# Tuning an antibody against a MoaD/ThiS family protein

The target is a MoaD/ThiS family protein from Enterobacterales, possibly a single domain of it: MIEISLPESLKITSKIKTEAKSINEVLLEIRNIHPEAFKLIAIEKDESCKLKPFITLFINSTMSVDSNPALADGDHLTFEVAISGG

The starting binder is an antibody Fv: VH: QVQLVQSGAEVKKPGASVKVSCKASGYTFTYYIMHWVRQAPGQGLEWMGRIKLHDGDIKYAPRLQDRVTMTRDTSTSTVYMELSSLRSEDTAVYYCARLSLFTTGDYWGQGTTVTVSS VL: DVVMTQSPLSLPVTLGQPASISCKSSQSLVDDLGDNVLHWFQQRPGQSPRRLIYKASNRASGVPDRFSGSGSGTDFTLKISRVEAEDVGVYYCMQSLDGLGTFGQGTRLEIK

Binder residues carry H: or L: for the heavy or light chain, and target residues have no prefix. Numbering is sequential along each chain. Nothing here is measured in a lab: both structures and outcomes are computer predictions.

The site has a helical face, made of N24, E25, L28, E29, R31 and N32, with T18 on a nearby strand. Beside it, I43 through S48 form a stretch of strand and loop that presents basic K45 and the acidic pair D46 and E47. The starting design is our first lead.

## Round 1: H:Y31F, H:H54G and H:S100D

H:Y31 lies against the helix and hydrogen-bonds to T18 and E29, H:H54 bonds to R31, and H:S100 to E47. Predicted binding after these three substitutions is reduced, so the lead stays.

The variant cannot be placed reliably on the target. Removing the tyrosine hydroxyl, deleting the histidine side chain and putting an acid near E47 could each contribute.

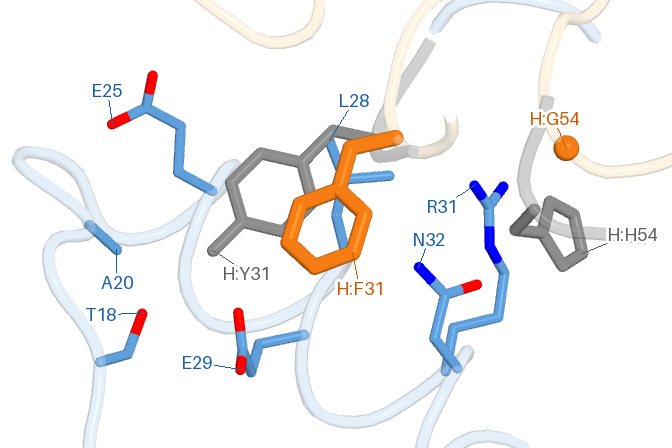
H:Y31F and H:H54G near T18, E29, R31 and N32, with old side chains gray, new ones orange and target residues blue. The close-ups each come from a single predicted structure, whose polar contacts are dashed; the text goes by what most predictions agree on, which may be fewer bonds.

## Round 2: H:T30D, H:H54S and H:S100H

H:T30 and H:H54 both engage R31 and N32, while H:S100 bonds to E47. The model reports impaired binding for the trio, which is dropped.

Again the binding geometry is uncertain. Disturbing two partners of the same helical patch may be costly, but no single substitution can be blamed.

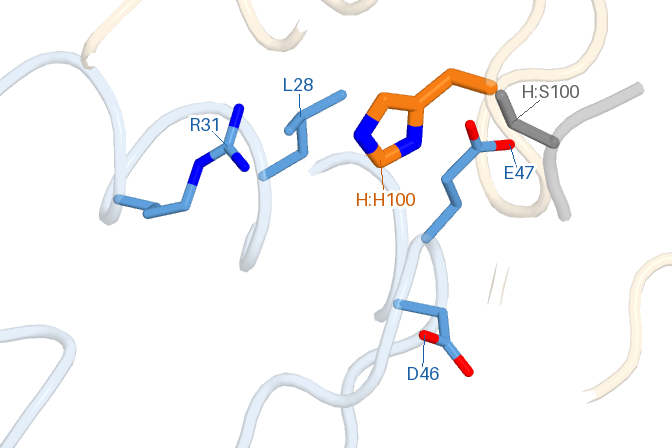
H:S100H with L28, R31, D46 and E47.

## Round 3: H:Y32N

In CDR-H1, H:Y32 hydrogen-bonds to E25 and rests against E47. Per the model, asparagine here probably impairs recognition severely, and the lead is unchanged.

No dependable complex emerges. Tyrosine spans the helix and the acidic loop, and asparagine is probably too short to do so.

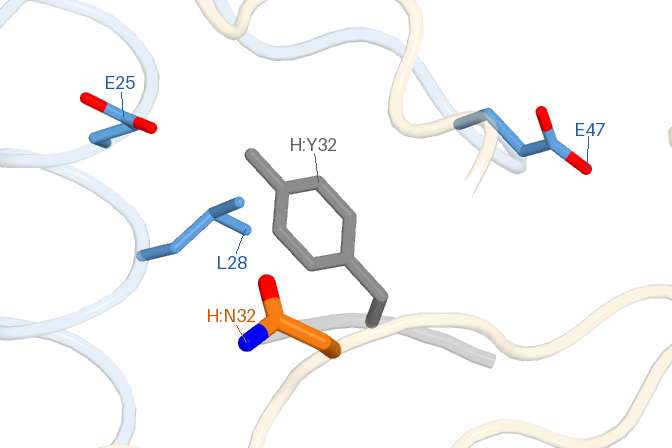
H:Y32N with E25, L28 and E47.

## Round 4: H:I33H, H:F102E and L:D31Q

H:I33 touches E47 and bonds to it through the backbone, H:F102 in CDR-H3 has no consistent partner, and L:D31 in CDR-L1 leans on K45. There is reason to expect stronger binding from this combination, which becomes the current lead.

H:H33 keeps the E47 contacts and adds D46, while H:E102 meets N24 and hydrogen-bonds to S48. L:Q31 only grazes K45, and L:L33 loses touch with it. The new heavy-chain contacts plausibly outweigh those losses, though their contributions cannot be separated.

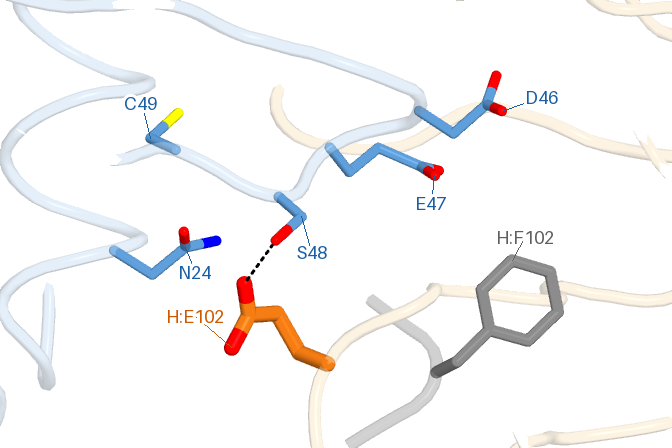
H:F102E with N24, D46, E47 and S48.

## Round 5: L:Q31L

Leucine replaces the glutamine that grazes K45. Compared with the current lead, this is predicted to reduce affinity sharply, so glutamine stays.

The model finds no convincing arrangement. Such a faint contact hardly explains so large a drop, though a greasy side chain may suit these charged surroundings poorly.

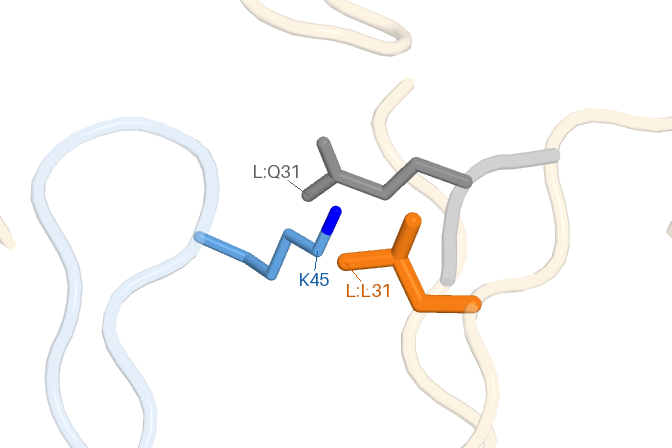
L:Q31L beside K45.

## Round 6: H:H54Y

In CDR-H2, H:H54 hydrogen-bonds to R31 and nestles against R31 and N32. Set against the current lead, the tyrosine variant's computed binding is judged worse, and it is discarded.

Tyrosine still touches R31 but loses the hydrogen bond and the N32 contact. The smaller histidine ring seems to put its polar atoms at a better distance.

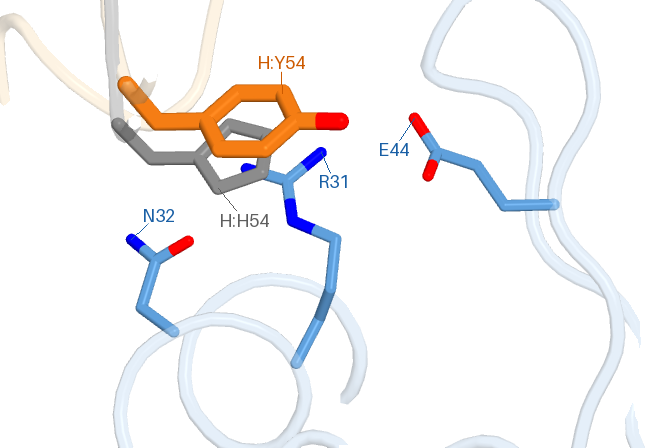
H:H54Y with R31, N32 and E44.

## Round 7: H:H33P

H:H33 contacts D46 and E47, with a backbone hydrogen bond to E47. Modelled binding after the switch to proline is reduced, so histidine remains.

Proline has no backbone NH to donate. That bond disappears, as do the D46 contact and the contact between H:Y32 and E47. New contacts from H:Y32 to L28 and from H:H35 to E47 apparently fail to compensate.

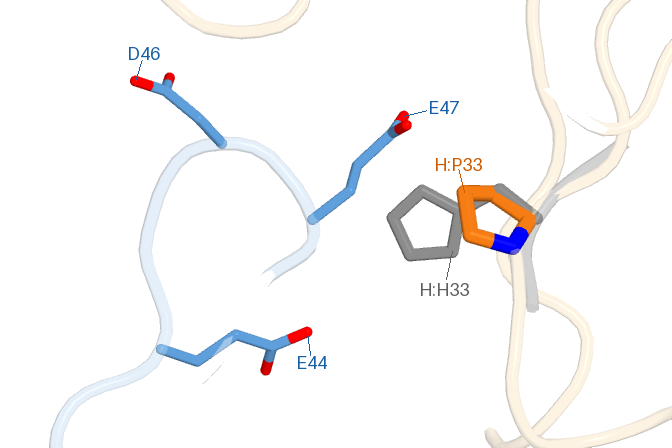
H:H33P with E44, D46 and E47.

## Round 8: H:Y32R, H:H54S and L:Q31D

H:Y32 bridges E25 and E47, H:H54 holds R31 and N32, and L:Q31 brushes K45. The model's verdict on the set is badly impaired binding, and the lead stands.

There is no trustworthy structure to inspect. Losing both heavy-chain rings is a plausible cause, since replacing either alone has already hurt the prediction.

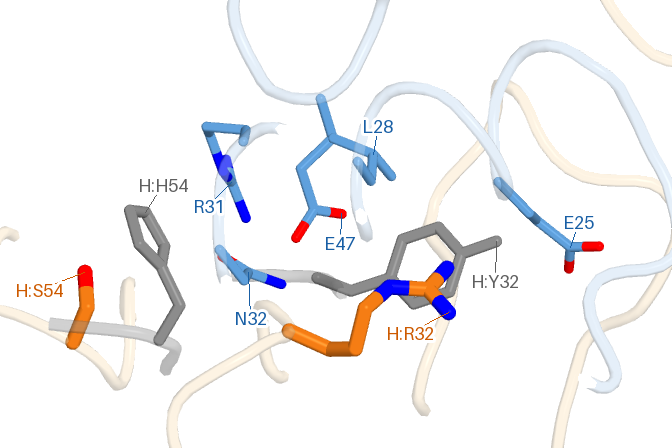
H:Y32R and H:H54S with E25, R31, N32 and E47.

## Round 9: H:H33R

Arginine replaces the histidine lying against D46 and E47. According to the model, this probably enhances recognition, and the variant becomes the current lead.

H:R33 forms salt bridges with both acids, and H:T30 gains a backbone hydrogen bond to N32. Histidine is mostly uncharged at neutral pH, so arginine's positive charge and longer reach likely match this loop better.

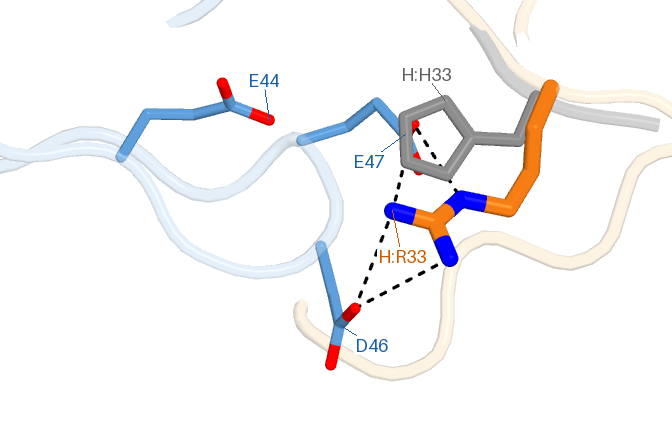
H:H33R with E44, D46 and E47.

## Round 10: L:Q31D

In the current lead, L:Q31 now touches K45 and hydrogen-bonds to it. Restoring the original aspartate is expected to make binding stronger, and the substitution is carried forward.

Aspartate itself makes little contact with K45, but L:L33 settles back against that lysine. The recovered packing and longer-range charge attraction may outweigh the lost hydrogen bond.

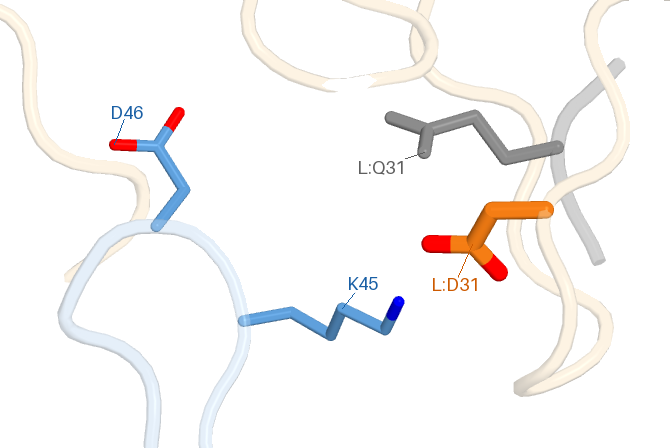
L:Q31D with K45 and D46.

## Round 11: H:R33I

This substitution trades the arginine that pairs with D46 and E47 for the starting isoleucine. It is predicted to reduce affinity greatly relative to the current lead, so arginine is kept.

Isoleucine reaches only E47, through packing and a backbone bond. H:T30 also loses its backbone bond to N32, and H:Y32 leaves L28. The reversal supports the idea that the salt bridges matter, perhaps partly by steadying the rest of CDR-H1.

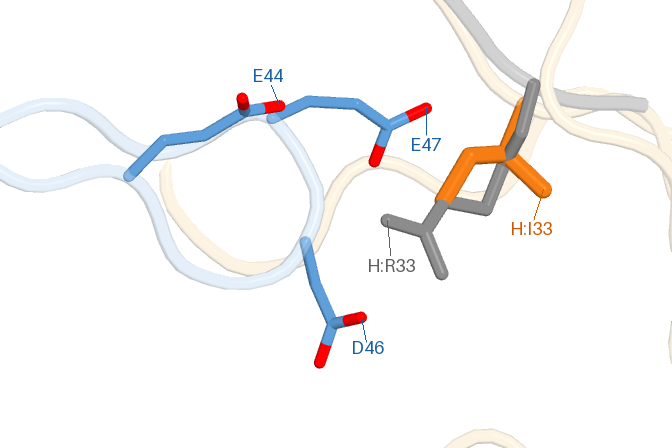
H:R33I with E44, D46 and E47.

## Round 12: H:T30H

H:T30 bonds to N32 through its hydroxyl, and to R31 and N32 through backbone hydrogen bonds. The histidine variant's modelled binding is judged far worse, and threonine stays.

Histidine merely skims E29 and N32, making none of those bonds. Its bulk probably keeps the loop from sitting close to the helix.

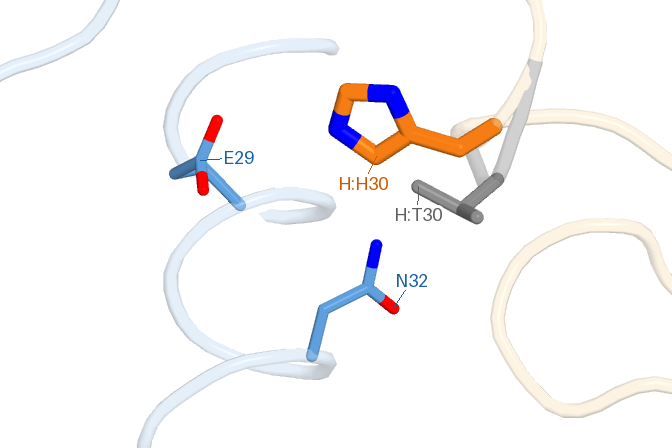
H:T30H with E29 and N32.

## Round 13: H:Y32P

H:Y32 now sits against L28 and E47 while bonding to E25. With proline in its place, predicted binding is steeply reduced, leaving the lead as it is.

The variant's placement is unresolved. Proline removes the aromatic ring and hydroxyl, and may also distort the loop.

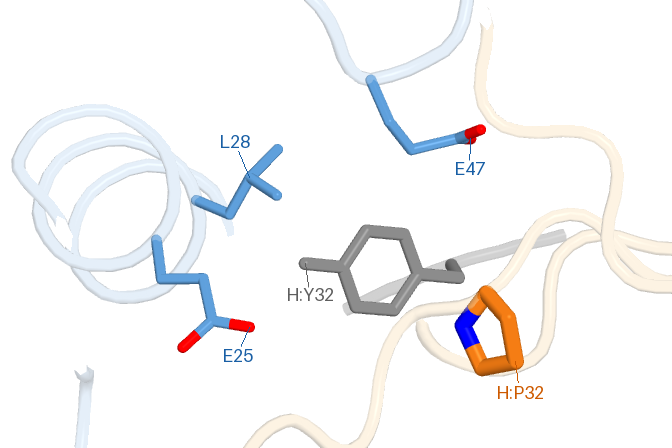
H:Y32P laid onto the earlier design's pose, with E25, L28 and E47.

## Round 14: H:Y31R

H:Y31 covers E25, L28 and E29, hydrogen-bonds to T18 and E29, and makes a backbone bond to R31. The model returns heavily impaired binding for arginine, which is not adopted.

No clear binding mode appears. Despite the nearby acids, positive charge seems a poor exchange for a ring that lies across the helix.

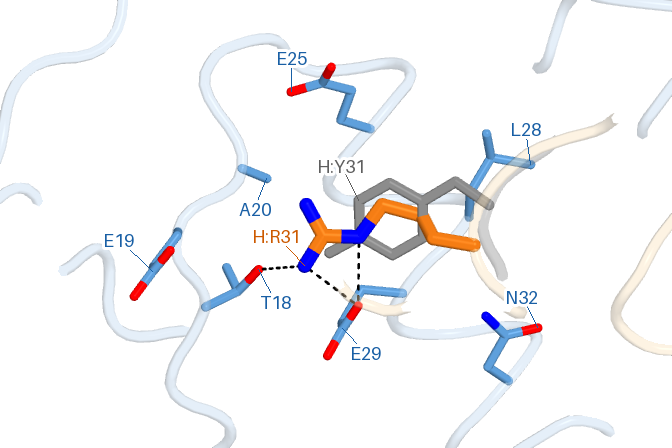
H:Y31R with T18, E25, L28 and E29.

## Round 15: H:Y32Q

Glutamine replaces the tyrosine touching E25, L28 and E47. Per the model, recognition probably suffers greatly, so tyrosine is retained.

The complex is too uncertain to read contacts from. As with asparagine, a hydrogen-bonding group without the ring appears insufficient.

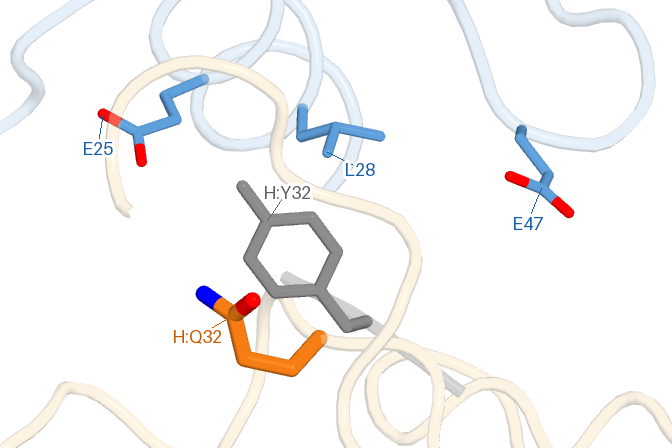
H:Y32Q with E25, L28 and E47.

## Round 16: H:Y32I, H:S100F and L:D31L

H:Y32 links the helix to E47, H:S100 now only brushes D46 and E47, and L:D31 grazes K45. There is reason to expect much weaker binding from these substitutions, and they are set aside.

The binder shifts. H:I32 has no stable partner, H:F100 meets E25, and L:L31 touches K45 and D46. H:T30 loses its backbone bonds, H:Y31 loses its bond to T18, and H:K52 approaches the like-charged R31. The new contacts apparently cannot offset a displaced CDR-H1, though which substitution drives the shift is unknown.

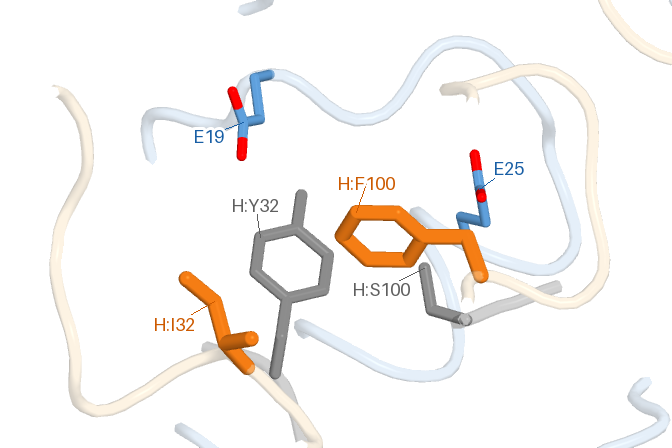
H:Y32I and H:S100F near E19 and E25, with the old binder laid onto the new pose.

## The resulting design

The best design is the lead from round 10: VH: QVQLVQSGAEVKKPGASVKVSCKASGYTFTYYRMHWVRQAPGQGLEWMGRIKLHDGDIKYAPRLQDRVTMTRDTSTSTVYMELSSLRSEDTAVYYCARLSLETTGDYWGQGTTVTVSS VL: DVVMTQSPLSLPVTLGQPASISCKSSQSLVDDLGDNVLHWFQQRPGQSPRRLIYKASNRASGVPDRFSGSGSGTDFTLKISRVEAEDVGVYYCMQSLDGLGTFGQGTRLEIK

It differs from the start by H:I33R and H:F102E and is predicted to bind far better, with moderate confidence in the modelled interface. In that structure, H:E102 touches N24, and H:L101 pairs its backbone with that of D46.

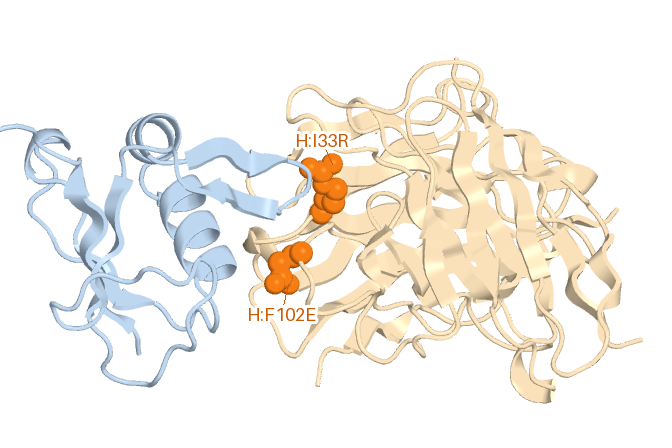
The final complex, with the target pale blue, the binder pale orange, and the side chains from H:I33R and H:F102E as orange spheres.

## What this target wants

The predictions favor an interface built on CDR-H1: a small, hydrogen-bonding H:T30, the rings and hydroxyls of H:Y31 and H:Y32 against the helix, and a long, positive H:R33 facing D46 and E47. Around that core, they favor compact, polar H:H54 beside R31 and acidic L:D31 near K45, where L:D32 supplies a salt bridge and L:L33 adds packing. H:E102 fits this design, but its own contribution is never isolated.

They disfavor replacing either tyrosine, putting bulkier rings at H:30 or H:54, proline at H:32 or H:33, and leucine at L:31. Matching the target's charge appears to help at the K45 to E47 stretch, but not where it costs a well-seated tyrosine.